# Varying a helical minibinder against a MerR-type protein

The starting design was a three-helix minibinder of 79 residues, set with its first and third helices against an HTH merR-type domain-containing protein from Cytophagia. All structures and outcomes here were computed rather than measured, so real binding may differ.

Target: MSIYSIKDLEHLSGIKAHTLRIWEQRYGILNPDRTDTNIRTYGDEELKLVLNIAILQSRGDFKISEIAKMSDSERSANLLRLSEGNLHFPDQIQALTISMLELNEAMFQQLTKNIVQKHGFEDYLIQIIHPFMLRLGTLWLSGSVGPAQEHFISHLIRQKVIAAIDQLDLSHKPNAKKFLLYLPEGELHEIGLLFANYLLRIRKHQVVYLGQSLPFEELVLAHEIHQPDYILSVFTSQPNPDEMPGYLDQLVEKMPNTNFLLTGYQLLALGQRIPQPIQVLRNFQDLIDLANSN

Starting design: MSAWSRSMELLQFVYQSQEDKSPAEKAEIVQTVLDAYKKAKAAAGGSLSEADEEEADNFIKTLEELIEVLKEQAEEEAQ

Predicted starting complex, target first:
């Protein structure tokens, strides 16, 4: 049910719109629908074909006409073979997009396996999954990605991060810091917190992971029990904008000697109103740098 | 979690991945996200629940405030 413009195809594939029109005219391979005003629109099958051509022609020595005649399974097999050695990060993001469009878990898992074997899981998160999620966000807002495709890929990504965390041993380095990771009451957007959990544990820090929707009084209790060096949270949708300043004031008031590592849209939108003792994380590299310096 | 709530998580990665961009460039990116989000909300018309409508309005407010913060930072860098 996704509907793409030719500019959407250009954005997603990196192939200029005029080149896509040449392919349509010369090879007869894109089969657009028309609006009532005679504007070309494209579906998921056309996007899949363009993405396959973008990878298989450049990396696999296939001609456009050969790629157009392949089945989905033939295209997937060739992409997976190439992913063992010669795909660059942008190609791998495009291959993951194809697996989402096809709802193809086996392809997703094998692509992930090949990327992780070559680059390691941290680079997979930062260089592949993070930019891929950016692509999904913009496609979702434009109406270009349907709910089933978004649910499919979001759950697979969450599963992969949780599995990677679970496989880490609990050993700590001699001077490890203790991080308490939580989300405030009503906040369910967990993926950013899971990334932080992984990044800290791989560096042998101690993590107390409290996760989603923790009431404020329970945070204070957990702070008293664990005496963490840092409290880390991500404020995506909660607290609401009007509540956010008061929430921060209570954090600083109730736990005045605590190092707060905070981020998220609700925090960043306050700008200079953020209380001075709070350390703002602008990106994952800020967390990585802090974790490495300890 | 609603479709609107889930989209906020994905959009947070848009801002965070732009760490090597200037405040002015970040403001333009967030403005693009805001414009797309307003367009999607308008296309939904009156079909949103009251809770989803309030959540969408709060997120729009947050993005507008973030854009102003980034513009102020851009002005400070220009001085």
């Amino acid at each position: 049910m996704s509907i793409y413009s030719i500019k959407d195809l250009e954005h997603l594939s990196g192939i200029k719109a005029h080149t896509l029109r040449i392919w349509e005219q010369r090879y007869g391979i894109l089969n657009p629908d028309r609006t009532d005003t005679n504007i070309r629109t494209y579906g998921d099958e056309e996007l899949k074909l363009v993405l396959n051509i973008a990878i298989l022609q450049s990396r696999g020595d296939f001609k456009i006409s050969e790629i157009a005649k392949m089945s989905d399974s033939e295209r997937s097999a060739n992409l997976l073979r190439l992913s063992e050695g010669n795909l660059h990060f942008p190609d791998q993001i495009q291959a993951l997009t194809i697996s989402m469009l096809e709802l193809n878990e086996a392809m997703f898992q094998q692509l992930t396996k090949n990327i992780v074997q070559k680059h390691g899981f941290e680079d997979y998160l930062i260089q592949i999954i993070h930019p891929f999620m950016l692509r999904l966000g913009t496609l979702w807002l434009s109406g270009s990605v349907g709910p089933a495709q978004e649910h499919f890929i979001s759950h697979l990504i969450r599963q992969k991060v949780i599995a990677a965390i679970d496989q880490l041993d609990l050993s700590h380095k001699p001077n490890a810091k203790k991080f308490l990771l939580y989300l405030p009451e009503g906040e369910l957007h967990e993926i950013g917190l899971l990334f932080a959990n992984y990044l800290l544990r791989i560096r042998k820090h101690q993590v107390v992971y409290l996760g989603q929707s923790l009431p404020f009084e329970e945070l204070v209790l957990a702070h008293e029990i664990h005496q963490p060096d840092y409290i880390l949270s991500v404020f995506t949708s909660q607290p609401n904008p009007d509540e956010m300043p008061g929430y921060l004031d209570q954090l600083v008031e109730k736990m005045p000697n605590t190092n707060f590592l905070l981020t998220g849209y609700q925090l960043l939108a306050l700008g200079q109103r953020i209380p001075q003792p709070i350390q703002v994380l602008r990106n994952f590299q800020d967390l990585i740098d802090l974790a490495n310096s300890n | 979690m609603s479709a609107w709530s889930r989209s906020m998580e994905l959009l947070q990665f848009v801002y965070q991945s732009q760490e090597d961009k200037s405040p002015a460039e970040k403001a333009e990116i967030v403005q693009t996200v805001l414009d797309a989000y307003k367009k999607a909300k308008a296309a939904a018309g009156g079909s949103l629940s009251e809770a989803d409508e309030e959540e969408a309005d709060n997120f729009i407010k947050t993005l507008e405030e973030l854009i102003e913060v980034l513009k102020e930072q851009a002005e400070e860098e220009a001085q």

Below, residues numbered up to 79 are the binder's, and those above 100 are the target's.

Helix 1 supplied most of the interface. Leu10, Phe13 and Val14 covered a hydrophobic patch around target Met133 and Leu134, while Arg6, Glu9 and Gln12 made polar contacts. Helix 2 leaned on target Leu141, and helix 3 gathered Phe59, Leu63 and Leu66 around target Tyr265. Each trial altered the baseline, meaning the best design so far, and was compared with it.

## Trial 1: R6S and Q16Y

In helix 1, Arg6 formed a salt bridge with target Glu150 and lay against His151, while Gln16 only grazed the surface around Thr263. The variant scored below the baseline and was dropped. It could not be placed reliably on the target, but serine, short and uncharged, presumably gave up the salt bridge.

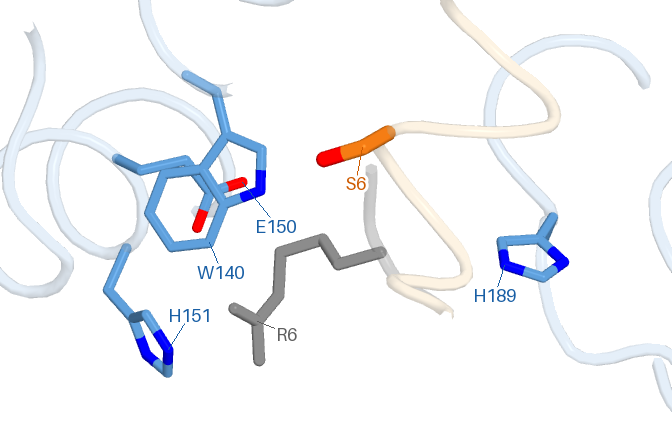
R6S laid onto the earlier pose near Glu150 and His151, with the old side chain gray, the new one orange and target residues blue. Throughout, dashed lines are the polar contacts of just the one model drawn; only those that persist from model to model count as bonds in the text.

## Trial 2: S17Y and L66I

Ser17 in helix 1 brushed target His130 and Leu134, and Leu66 in helix 3 nestled against Tyr265, Leu268 and Ala269. This pair underperformed in silico and was set aside. Its position on the target was uncertain; either tyrosine's bulk or isoleucine's branching near the backbone may have fitted poorly.

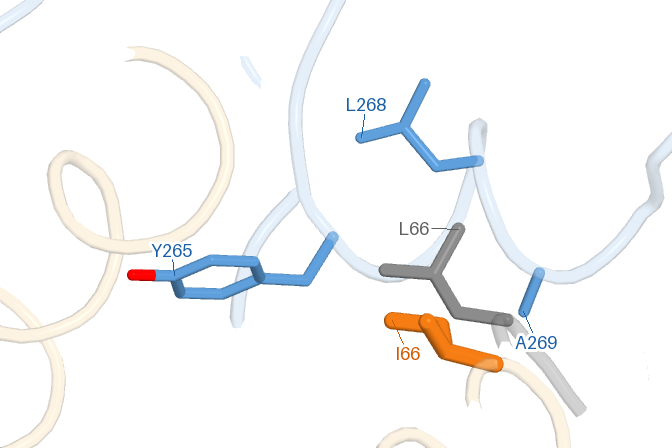
L66I beside target Tyr265, Leu268 and Ala269.

## Trial 3: A3L and N58E

Ala3, early in helix 1, touched target Trp140, while Asn58 in helix 3 hydrogen-bonded to Asn240 and met Pro241. The changes were predicted to weaken binding and were not kept. No dependable pose emerged, though glutamate may have brought unwelcome charge near target Asp242.

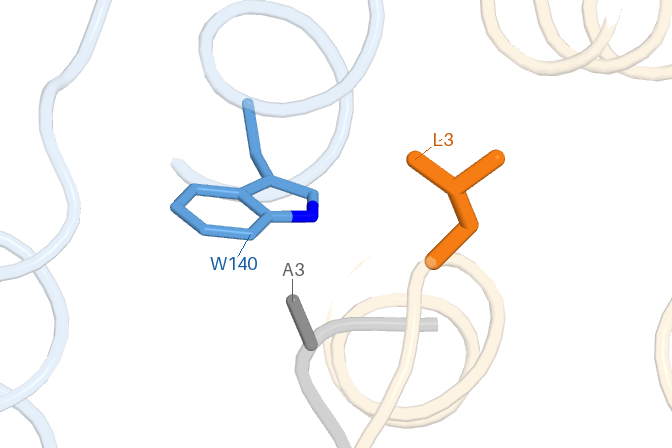
A3L laid onto the earlier pose beside target Trp140.

## Trial 4: R6N and N58F

These changes replaced the binder's polar partners for target Glu150 and Asn240. By the model, the variant was less likely to bind, so the baseline stood. Its contacts could not be trusted, but asparagine cannot supply arginine's charge, nor phenylalanine an amide's hydrogen bond.

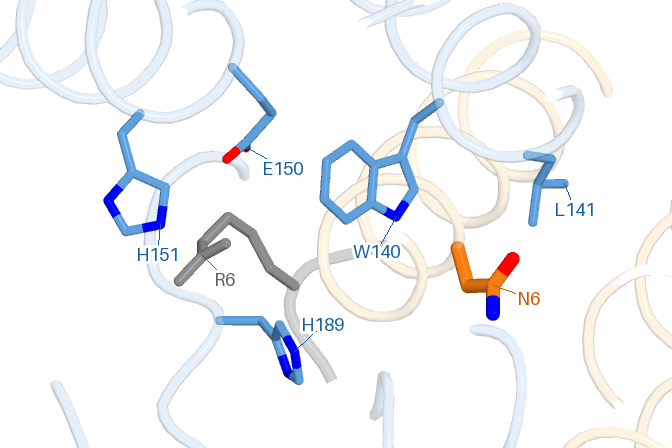
R6N laid onto the earlier pose near target Glu150 and His151.

## Trial 5: A36Q and E65N

Ala36 in helix 2 rested on target Leu141, and Glu65 in helix 3 skimmed Pro241 and Ala269. The variant scored far above the baseline, and both changes were carried forward.

The new residues kept the same partners. Elsewhere, Gln12 gained a hydrogen bond to the Tyr265 backbone, Ala40 reached Trp140, and Val14 replaced Leu10 against Gly137. Glutamine may have filled the interface edge better, or removing a negative charge near Asp242 may have helped.

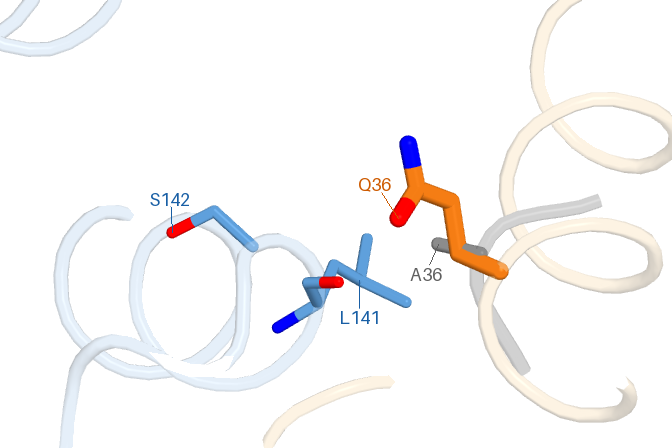
A36Q beside target Leu141 and Ser142.

## Trial 6: E9N and F13W

In helix 1, Glu9 hydrogen-bonded to the backbone of target Glu190 and Ile191, and Phe13 sat among His130, Met133, Ile191 and Phe195. The pair was predicted to weaken binding greatly and was discarded.

Asn9 touched only His189, whereas Trp13 kept the old contacts and added Gly192 and Phe284. A carboxylate suits backbone NH groups, so losing those bonds probably hurt, although the larger ring may also have crowded its site.

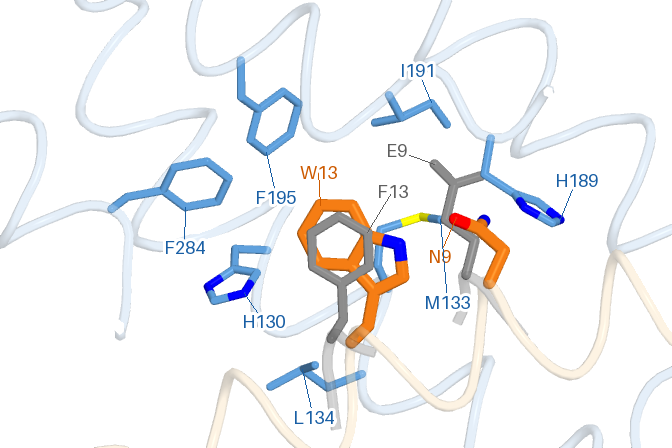
F13W and E9N among target His130, Met133, His189, Ile191 and Phe284.

## Trial 7: F59V and V69L

Along helix 3, Phe59 lay against target Tyr265 and Val69 against Gly271. This variant scored far below the baseline and went no further. Leu69 still met Gly271, but Val59 had no lasting target contact, Leu66 left Leu268, and Glu76 lost its bond to Gln272. Removing the aromatic ring plausibly left a gap beside Tyr265.

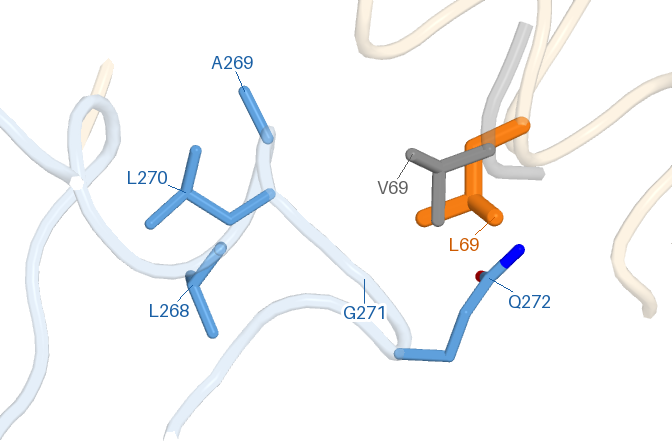
V69L near target Ala269, Gly271 and Gln272.

## Trial 8: E55Q and F59W

Glu55 hydrogen-bonded to target Ser237, one helical turn from the contact between Phe59 and Tyr265. The changes underperformed in silico and were dropped. Gln55 scarcely reached Ser237, while Trp59 spread across Thr236, Ser237 and Tyr265. Broader packing may not have repaid the lost hydrogen bond, or tryptophan may have been too large.

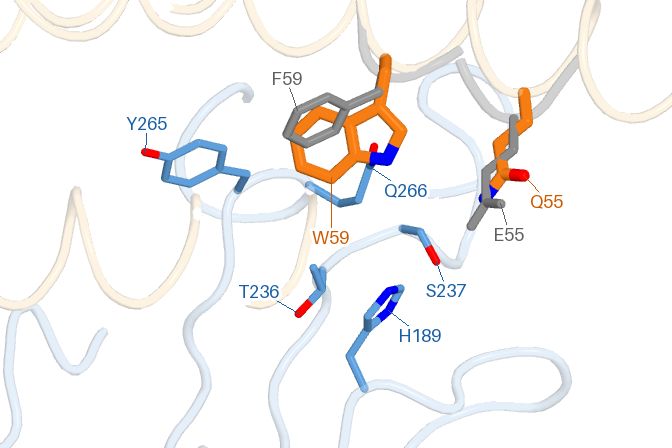
F59W and E55Q with target Thr236, Ser237 and Tyr265.

## Trial 9: S17L and Q36F

In the baseline, Ser17 touched target Leu134 and Gln36 touched Leu141. The model rated the variant less likely to bind, and it was not retained.

Leu17 instead met His130, Phe195 and Phe284, and Phe36 stayed on Leu141. Val14 parted from Gly137 and Ala40 from Trp140, suggesting that the added bulk disturbed nearby packing.

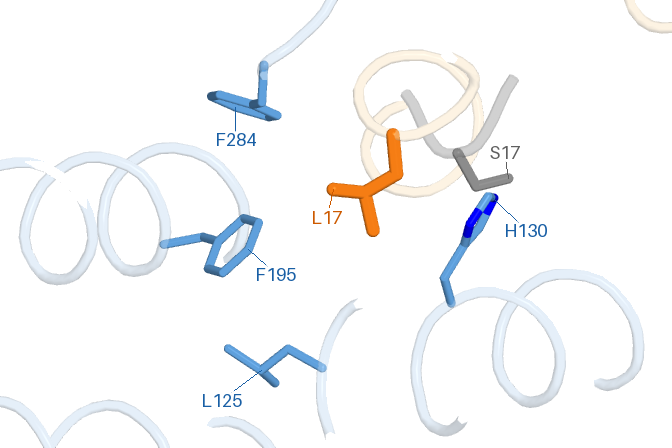
S17L near target His130, Phe195 and Phe284, with the old binder laid onto the new pose.

## Trial 10: S17W and E19N

Ser17 lay on target Leu134, and Glu19, in the following loop, hydrogen-bonded to Asn283. The result scored below the baseline, which remained in place.

Trp17 reached Asn283 and Phe284, while Asn19 touched Asn283 without the bond. Helix 1 gained polar contacts elsewhere but lost one between Ser5 and His189. As with tyrosine and leucine, a large residue at position 17 may have been awkward, though none was tested alone.

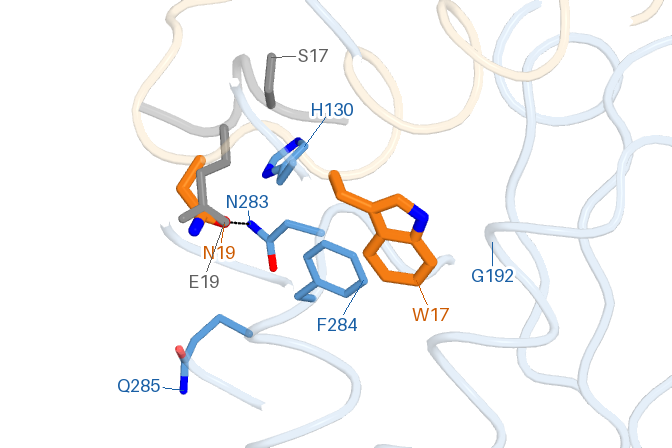
S17W and E19N near target Asn283 and Phe284, with the old binder laid onto the new pose.

## Trial 11: E19Q and V33Q

Glu19 bonded to target Asn283, and Val33 in helix 2 leaned on Leu141. Together the changes were predicted to strengthen binding greatly, and both entered the baseline.

Gln19 settled against Arg282, and Gln33 hydrogen-bonded to Tyr265. Glu9 also gained a bond to the Gly192 backbone. Glutamine's length and polar tip probably let helix 2 join the other helices in holding the tyrosine.

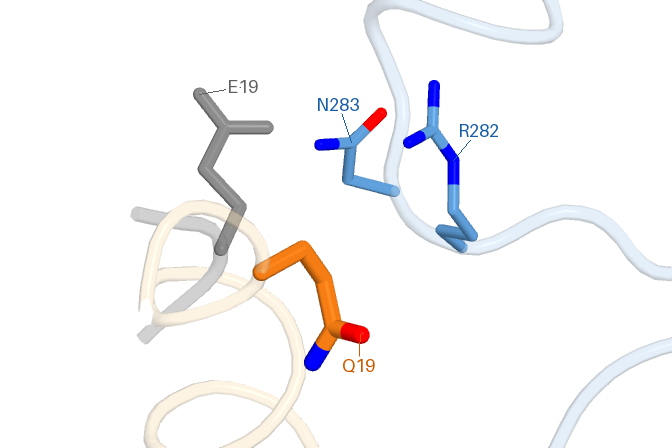
E19Q beside target Arg282 and Asn283.

## Trial 12: A3S and Q19E

Ala3 contacted target Trp140, and Gln19 contacted Arg282. The variant scored about level with the baseline and was not adopted. Ser3 only grazed the target, and Glu19 recovered its bond to Asn283. Unless the two effects cancelled, both positions tolerated these swaps, pointing to V33Q as the likelier source of the preceding gain.

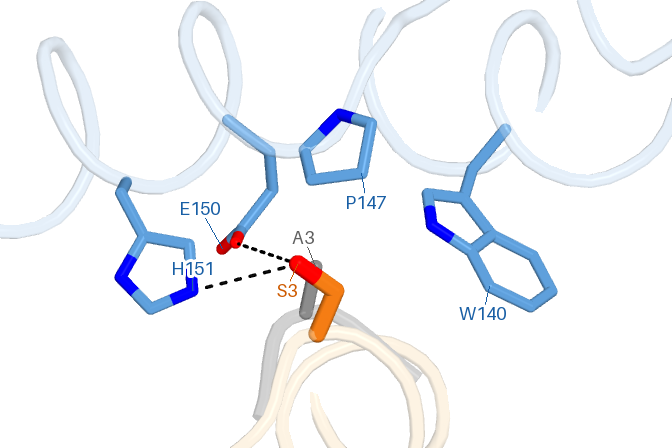
A3S near target Trp140, Pro147, Glu150 and His151.

## Trial 13: S2E and Q33F

Ser2, in the opening loop, lightly touched target His151, while Gln33 bonded to Tyr265. By the model, this variant was far less likely to bind, and it was discarded.

Glu2 hydrogen-bonded to His151, and Phe33 rested on Leu141. The binder shifted, Met1 left Leu188 and His189, and Glu9 lost its Gly192 bond. Phenylalanine's inability to replace the bond to Tyr265 is one plausible cause, but either change could have moved the binder.

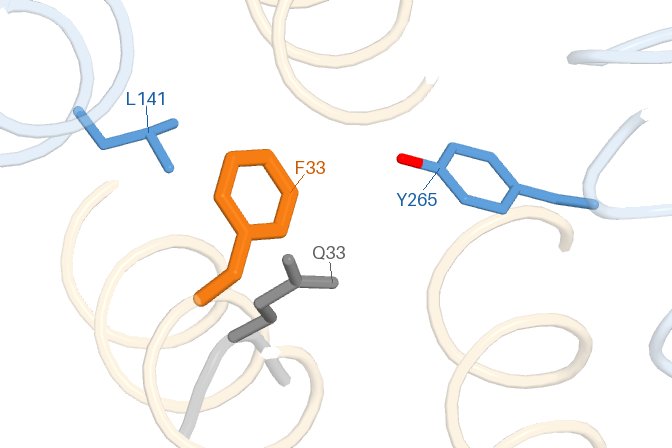
Q33F with target Leu141 and Tyr265.

## Trial 14: N58V and F59L

Asn58 hydrogen-bonded to target Asn240, and its neighbor Phe59 pressed against Tyr265. The pair underperformed in silico and was left behind. Val58 touched Asn240 and Pro241 without the bond, and Leu59 met Ser237 instead of Tyr265. Aliphatic side chains seemed poor substitutes for the amide and the ring.

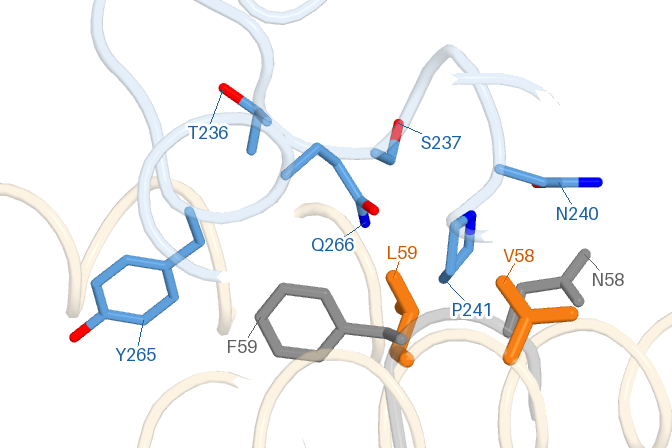
N58V and F59L among target Ser237, Asn240, Pro241 and Tyr265.

## Trial 15: A3S and W4L

At the start of helix 1, Ala3 touched target Trp140, while Trp4 had no consistent partner. The variant outperformed the baseline in silico and replaced it.

Leu4 now lay against Trp140, and Ser3 merely brushed Pro147. Since A3S had appeared in a neutral pair, W4L was the likelier contributor, perhaps because leucine fitted against the target's ring where tryptophan could not.

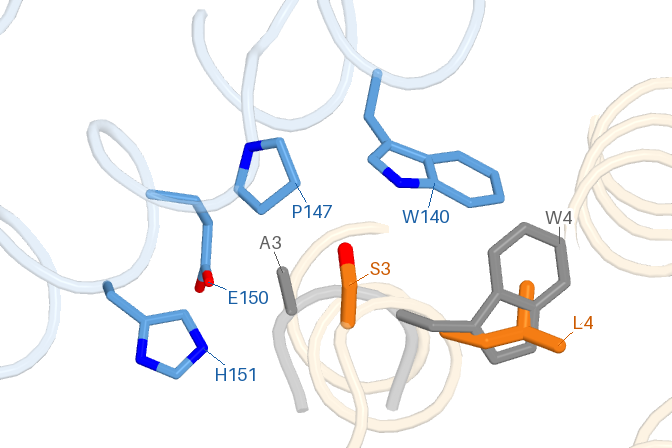
A3S and W4L near target Trp140 and Pro147.

## Trial 16: Q12I and K61E

Gln12 in helix 1 hydrogen-bonded to target Thr236 and the Tyr265 backbone, and Lys61 in helix 3 formed a salt bridge with Asp242. These changes were predicted to weaken binding sharply and were rejected. Ile12 touched Tyr265 but made neither bond, and Glu61 placed a negative charge beside Asp242. Both the missing bonds and the repulsion could have contributed.

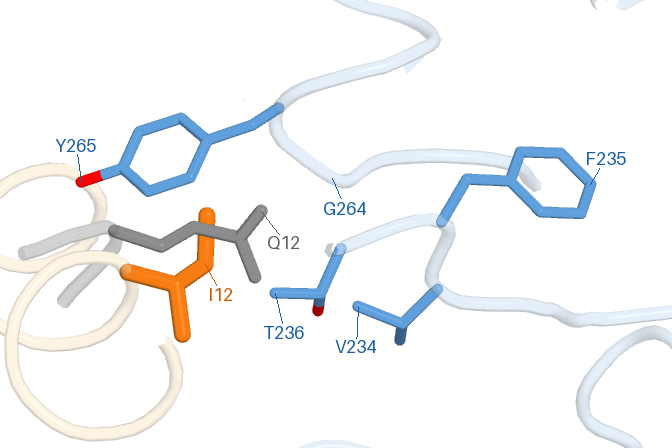
Q12I beside target Thr236, Gly264 and Tyr265.

## Trial 17: S7F and E9A

In helix 1, Ser7 rested on target Trp140, and Glu9 bonded to the backbone of Ile191 and Gly192. The variant scored below the baseline and was not kept. Phe7 covered Trp140 and Leu141, but Ala9 reached only His189. As with E9N, shortening the side chain removed the backbone bonds, which extra packing apparently did not offset.

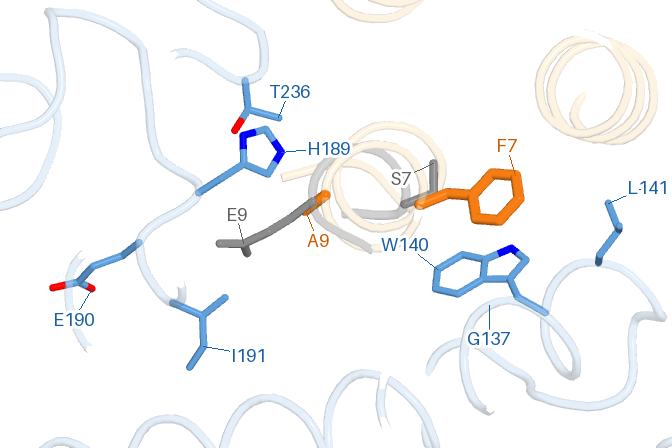
E9A and S7F with target Trp140, Leu141, His189 and Ile191.

## The final design and what the target favors

The best design came from trial 15. It carried A3S, W4L, E19Q, V33Q, A36Q and E65N, scored far above the start, and had a confidently predicted interface.

Final design: MSSLSRSMELLQFVYQSQQDKSPAEKAEIVQTQLDQYKKAKAAAGGSLSEADEEEADNFIKTLENLIEVLKEQAEEEAQ

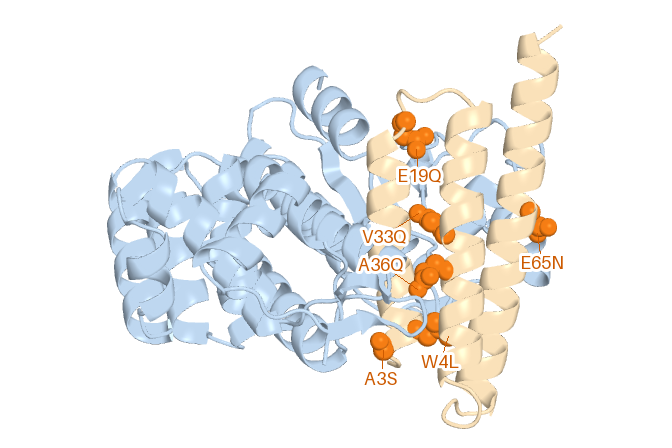
The final complex, with the target pale blue, the binder pale orange and side chains that differ from the start as orange spheres.

The predictions favor a hydrophobic center ringed by well-matched polar contacts. On helix 1, Leu10, Phe13 and Val14 cover the patch around target Met133, with glutamate at position 9 reaching the backbone near Ile191, glutamine at 12 bridging Thr236 and Tyr265, and arginine at 6 facing Glu150. Leucine at 4 appears to suit Trp140.

Around target Tyr265, the favored designs have a hydrogen-bonding glutamine at 33, phenylalanine at 59 and leucine at 66. They also set glutamine at 36 against Leu141, and pair Glu55, Asn58 and Lys61 with target Ser237, Asn240 and Asp242.

The predictions argue against shortening residue 9, adding bulk at 13 or 17, resizing residue 59, putting negative charge beside Asp242, and trading hydrogen bonds for hydrophobic surface. Because the changes came in pairs, each preference at a single position remains an inference.